Engineer: A phenylalanine on one of the target's strands sits against the first two helices of an 87-residue minibinder. The target is a barstar family protein from Paenibacillus.

Target sequence: MMNISYLSISQFDETEFSVVLKEINKNTSEVFLLNGSNISNKYSFFKKVSSILPQDPPLIGDNLDAFIDSISGGFLECESQKLYILWTHVDIMAKNDPENYKLIIECFNDVVMRTAKEEKELSVFLFGSEASL

Starting binder: MSRERIYLAVAKAIVSSYFEGRISSEKAERKLARLIRQLRALPRKKEVIEEMLDFLLRRYGIGAELPPGKTREQLERLVEIVIRYGQ

Analyst: That is target Phe12. Every structure and binding effect here is a computed prediction, with no experimental measurement behind it.

Engineer: Binder Ile6 packs against target Val20, Glu23 and Phe125, while binder Arg37 has no steady contact. If I6W and R37I were the only differences from the start, would binding stay the same?

Analyst: No, predicted binding falls sharply, with no reliable pose. Tryptophan may be too bulky there, though either swap could be responsible.

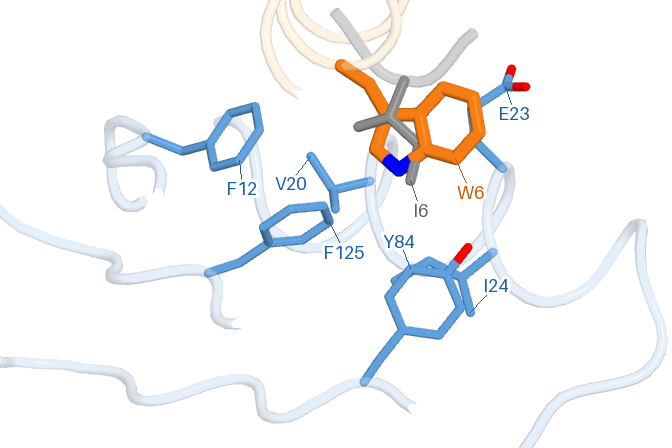
I6W near target Val20, Glu23 and Phe125, with the old side chain gray, the new one orange and target residues blue. Only one of the repeated predictions is pictured each time, with dashes for its possible hydrogen bonds; some don't hold up in repeat predictions, and the text doesn't count them.

Engineer: Ala13 grazes target Val19. Does the A13F variant bind more tightly than the start?

Analyst: Yes, it is predicted to, and becomes the current lead. The ring packs against target Glu16 and Val19, probably covering helix surface that alanine cannot reach. Binder Lys31 and Arg34 lose their salt bridges to Glu16, evidently a tolerable cost.

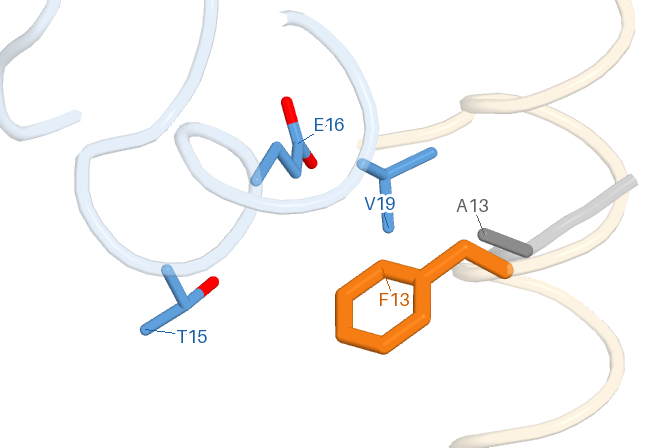
A13F beside target Thr15, Glu16 and Val19.

Engineer: Leu39 makes no lasting target contact. Is L39D a gain-of-binding variant?

Analyst: No, it loses predicted binding. Aspartate makes no steady contact either, so the interface offers no explanation. A charge here may unsettle the binder's own packing.

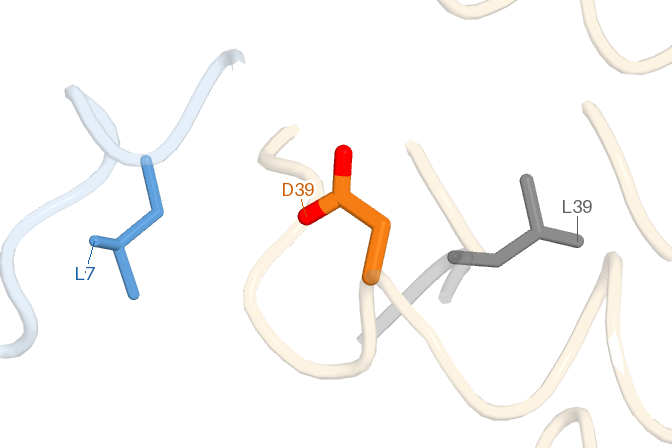
L39D near target Leu7, with the old binder overlaid on the new pose.

Engineer: Arg5 just brushes target Glu23. Would R5E outcompete the current lead?

Analyst: No, it is expected to lose. Glutamate also only brushes Glu23, but the neighbouring negative charges probably repel.

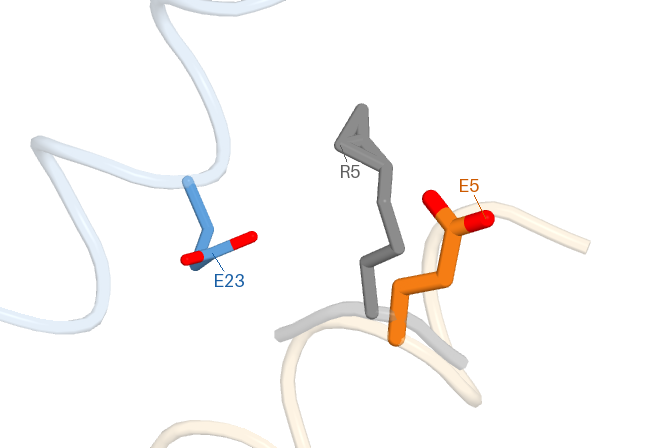
R5E beside target Glu23.

Engineer: Tyr7 hydrogen-bonds to target Ser10 and leans on Phe12, and Lys31 forms a salt bridge with target Asp13. Would Y7L with K31H leave binding the same?

Analyst: Yes, about the same in the model, so neither is kept. Leucine still covers Phe12, histidine rests against Asp13, and binder Arg3 and Ile6 gain contacts. Those may offset the lost polar bonds and Arg34's lost packing against target Leu133.

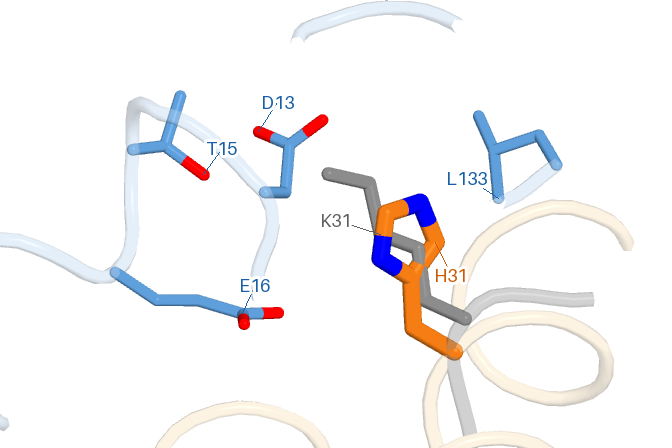
K31H near target Asp13, Thr15 and Glu16.

Engineer: Val10 lies against target Phe12 and Glu16, and Arg37 has no stable partner. Does V10S with R37L bind more tightly?

Analyst: No, modelled binding is far weaker, without a dependable pose. Serine would remove a hydrophobic cover from Phe12, but the Arg37 swap could also matter.

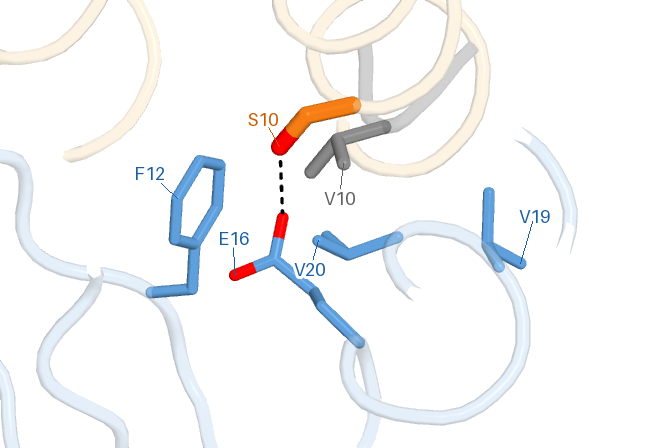
V10S near target Phe12, Glu16 and Val20.

Engineer: Ser2 hydrogen-bonds to target Tyr84, and Arg34 rests on target Leu133. Should S2Y with R34K count as a gain?

Analyst: No, as a large predicted loss. Tyrosine lies against target Asn27 and Lys82 instead, while lysine hydrogen-bonds to Gln11 and the Ala131 backbone. These contacts apparently cannot replace the old ones, and the two effects cannot be separated.

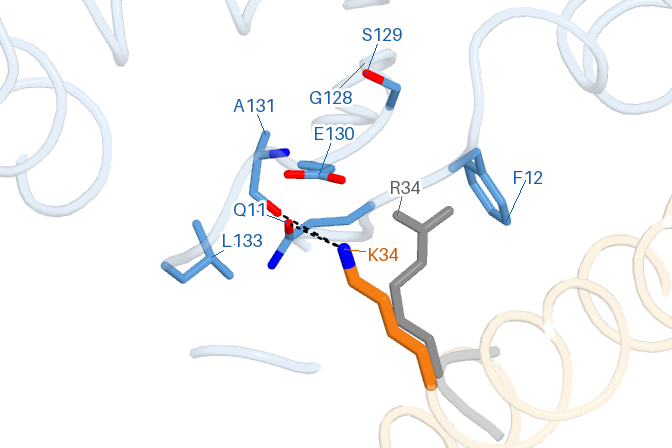
R34K near target Gln11, Ala131 and Leu133.

Engineer: Lys31 pairs with target Asp13, and Ala41 touches target Leu7. Would K31G with A41Y outcompete the current lead?

Analyst: Yes, it is expected to, and both swaps carry forward. Glycine gives up the salt bridge, tyrosine packs against target Ser5 and Tyr6, and binder Arg34 now bonds to Glu16 and the Gln11 backbone. The added packing or the better-placed arginine could explain the gain.

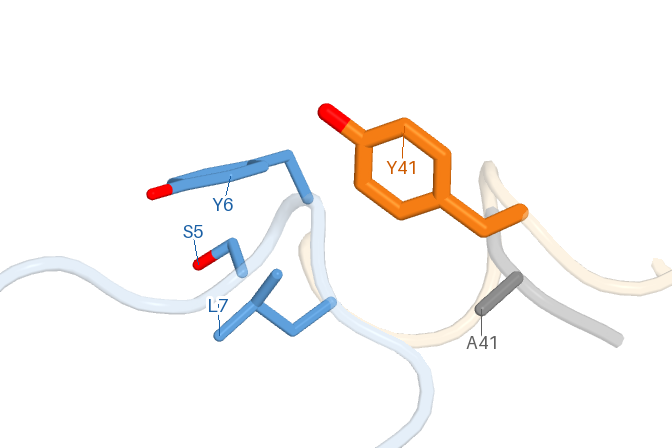
A41Y beside target Ser5, Tyr6 and Leu7.

Engineer: Gly31 now holds nothing steadily, and Tyr41 covers target Ser5 and Tyr6. If G31K and Y41D were the only differences, would binding hold?

Analyst: No, computed binding decreases. Lysine bridges to target Asp13 and Glu16, but aspartate hardly reaches Tyr6, and binder Arg34 loses its Gln11 and Glu16 bonds. Lysine may compete with Arg34 for Glu16, and losing the ring may also cost.

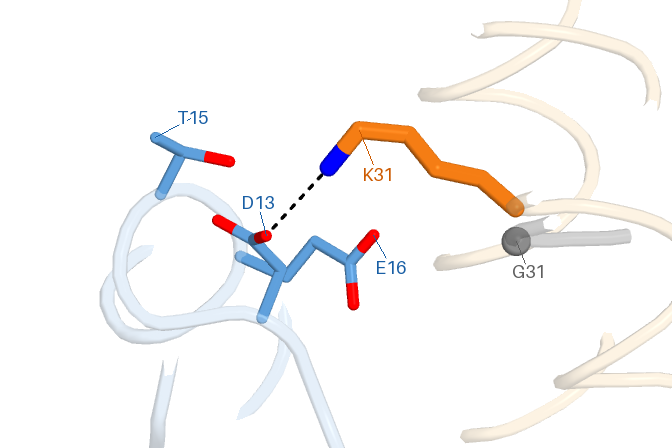
G31K near target Asp13, Thr15 and Glu16.

Engineer: Tyr7 hydrogen-bonds to target Ser10 and packs against it and Phe12. Does Y7F bind more tightly?

Analyst: No, predicted binding is essentially unchanged, so tyrosine stays. Phenylalanine keeps that packing, which suggests the hydroxyl's hydrogen bond adds little.

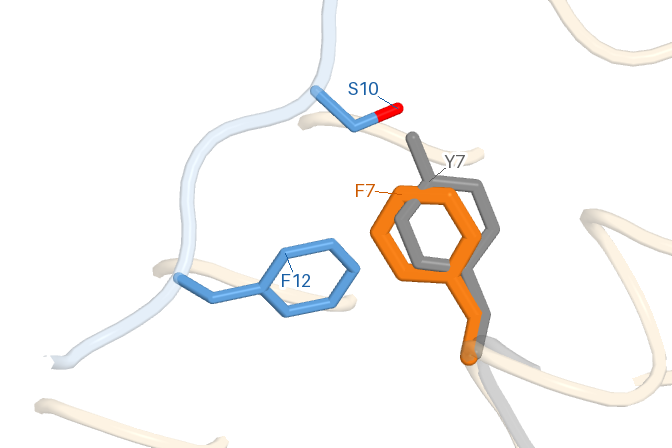
Y7F beside target Ser10 and Phe12.

Engineer: Ala9 sits against target Glu23. Arg34 bonds to target Glu16 and the Gln11 backbone, and packs against Phe12 and Leu133. Is A9R with R34D a gain?

Analyst: No, the predicted loss is large, and no convincing pose emerges. Aspartate would face Glu16 with a like charge, though arginine could also crowd position 9.

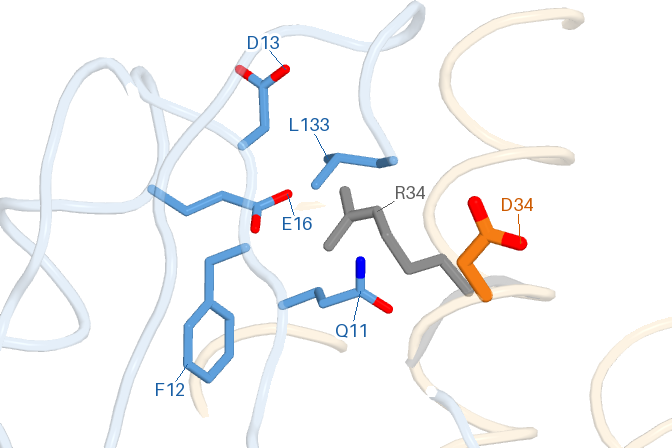
R34D overlaid on the earlier pose, near target Gln11, Phe12 and Glu16.

Engineer: Ile6 nestles among target Phe12, Val20, Glu23 and Phe125, with Tyr7 on target Ser10 and Phe12. Would I6L with Y7E outcompete the current lead?

Analyst: No, it is expected to lose badly. Leucine keeps the same partners, and glutamate still reaches Ser10 and Phe12, so the contacts explain little. A charge against Phe12 may be costly, or leucine may fit less well.

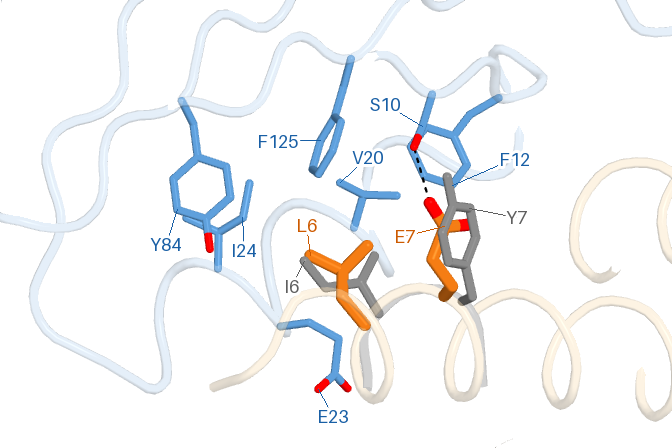
I6L and Y7E near target Ser10, Phe12, Val20 and Phe125.

Engineer: Neither Ala11 nor Leu57 steadily touches the target. With only A11F and L57E, would binding remain the same?

Analyst: No, predicted binding increases, making this the current lead. Neither new residue makes steady contact, but binder Phe13 now also reaches target Thr15. The effect is presumably indirect, and neither swap can take sole credit.

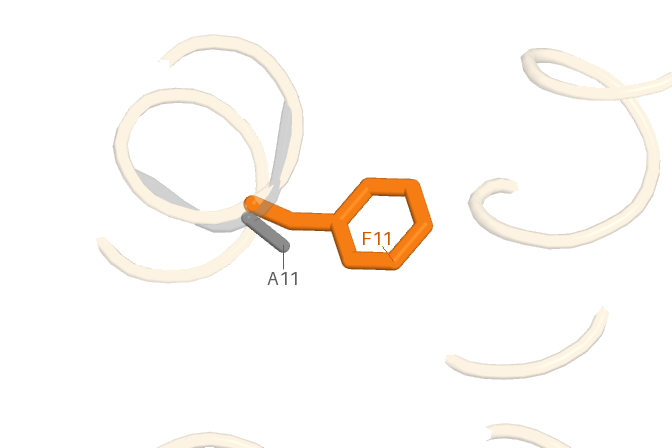
A11F, with no target residue close enough to draw.

Engineer: Arg5 now forms a salt bridge with target Glu23, and Phe13 spans target Thr15, Glu16 and Val19. Does R5M with F13H bind more tightly?

Analyst: No, modelled binding is about level, and the lead stands. Methionine only skims Glu23, and histidine packs against Val19 alone. The salt bridge seems dispensable, and a smaller ring may suffice.

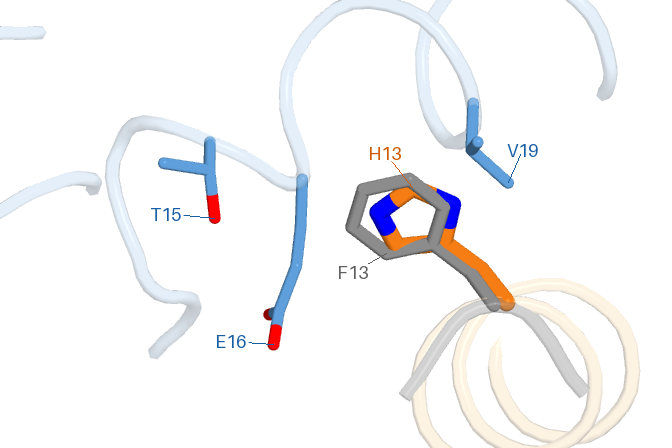
F13H beside target Thr15, Glu16 and Val19.

Engineer: Arg34 now bridges target Glu16 and Glu130, besides its Gln11, Phe12 and Leu133 contacts. Is R34F a gain-of-binding variant?

Analyst: No, it loses heavily in the prediction, with no trustworthy pose. Phenylalanine offers neither charge nor a side-chain hydrogen-bond donor, which this acidic patch probably needs.

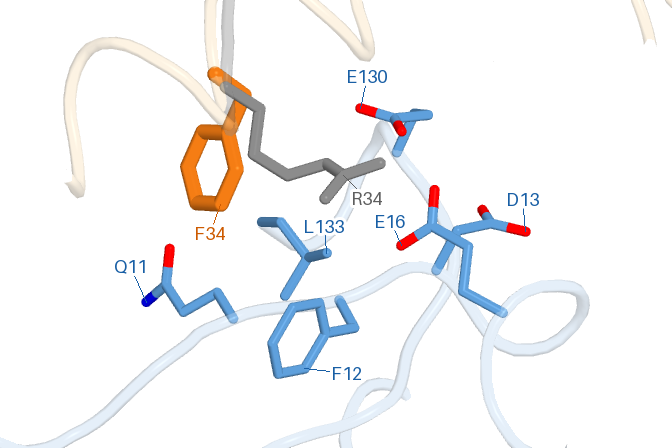
R34F overlaid on the earlier pose, near target Gln11, Glu16 and Glu130.

Engineer: Would R34H, replacing that same arginine, outcompete the current lead?

Analyst: No, it is expected to lose, though less severely than R34F. Histidine keeps the bond to the target's Gln11 backbone and packs against Glu130 and Leu133, while binder Arg30 pairs with Glu130. That may partly offset losing the salt bridges and Phe12 packing.

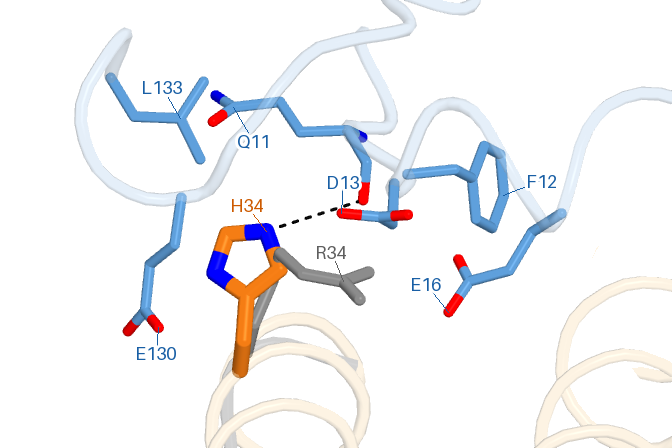
R34H near target Gln11, Glu130 and Leu133.

Engineer: Val10 touches target Phe12 and Glu16, as does Arg34. Would V10L with R34T leave binding the same?

Analyst: No, computed binding drops steeply, and the pose is uncertain. Threonine is short and uncharged, which could be reason enough, so leucine's own effect is unknown.

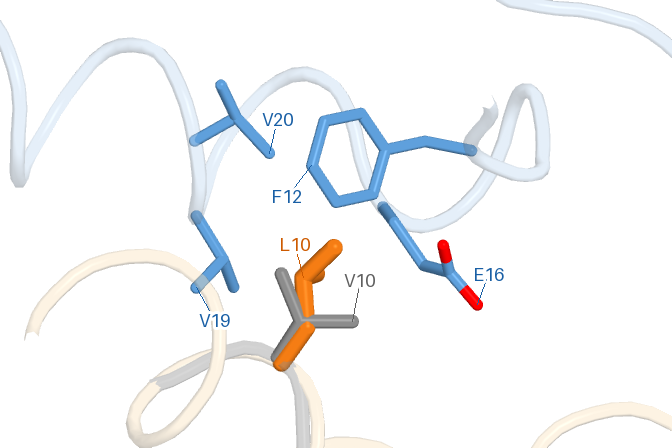
V10L overlaid on the earlier pose, near target Phe12, Glu16 and Val20.

Engineer: Phe13 covers target Thr15, Glu16 and Val19, and Tyr41 lies on target Tyr6 and Leu7. Does F13L with Y41D bind more tightly?

Analyst: No, predicted binding is much weaker, and the binder docks differently. Leucine meets target Leu21, Ile24, Asn25 and Val31, while aspartate finds no steady partner. Removing both rings may leave the original pose poorly anchored.

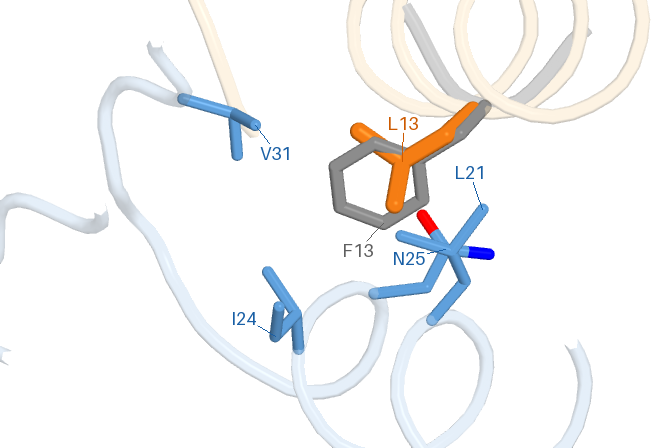
F13L near target Leu21, Ile24, Asn25 and Val31, with the old binder overlaid on the new pose.

Engineer: Should F13Y, replacing that same ring on the target's helix, count as a gain?

Analyst: No, it is neutral in the model and is not kept. Tyrosine packs against target Glu16 and Val19 and hydrogen-bonds to the Thr15 backbone. The ring probably does most of the work.

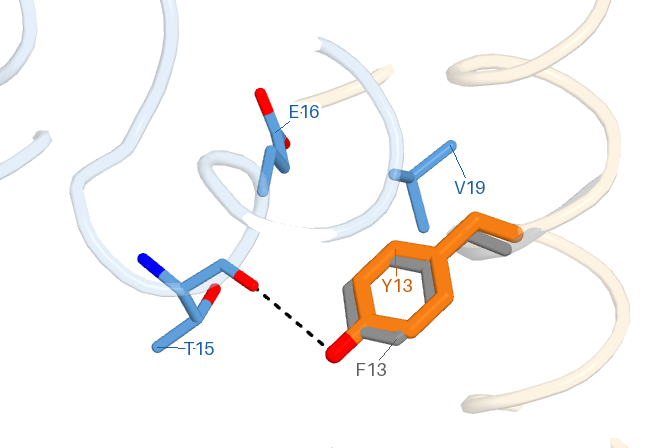
F13Y beside target Thr15, Glu16 and Val19.

Engineer: Which design comes out best overall?

Analyst: The one carrying A11F, A13F, K31G, A41Y and L57E. Its modelled interface is confident, and it is predicted to bind far better than the start.

Final binder: MSRERIYLAVFKFIVSSYFEGRISSEKAERGLARLIRQLRYLPRKKEVIEEMLDFLERRYGIGAELPPGKTREQLERLVEIVIRYGQ

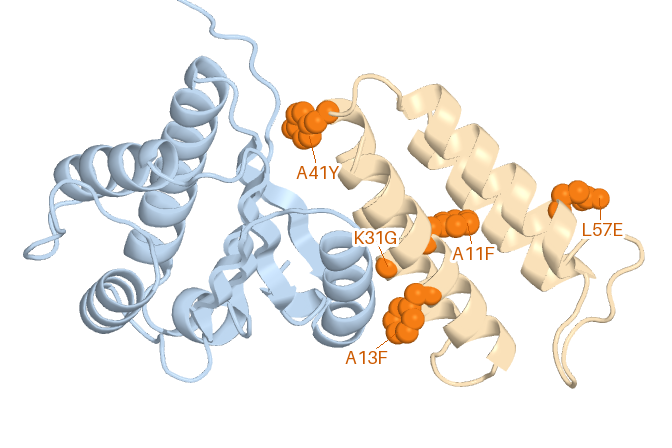
The final complex, with the target pale blue, the binder pale orange and side chains that differ from the start as orange spheres.

Engineer: So what does this target want from a binder?

Analyst: The predictions favor hydrophobic cover around target Phe12, supplied by binder Ile6, Val10, Leu35 and tyrosine or phenylalanine at 7. They favor an aromatic ring at 13 against the target's helix near Val19. They also favor arginine at 34, reaching target Glu16, Glu130 and the Gln11 backbone, and both single swaps there weaken predicted binding. Tyr41 with Gly31, and Phe11 with Glu57, help as pairs.

They argue against acidic residues at binder positions 5 and 39. Variants with acids at 7, 34 or 41, or with swaps at 6, 10 or 37, also fare poorly, but each carries a second swap, so those warnings are less certain.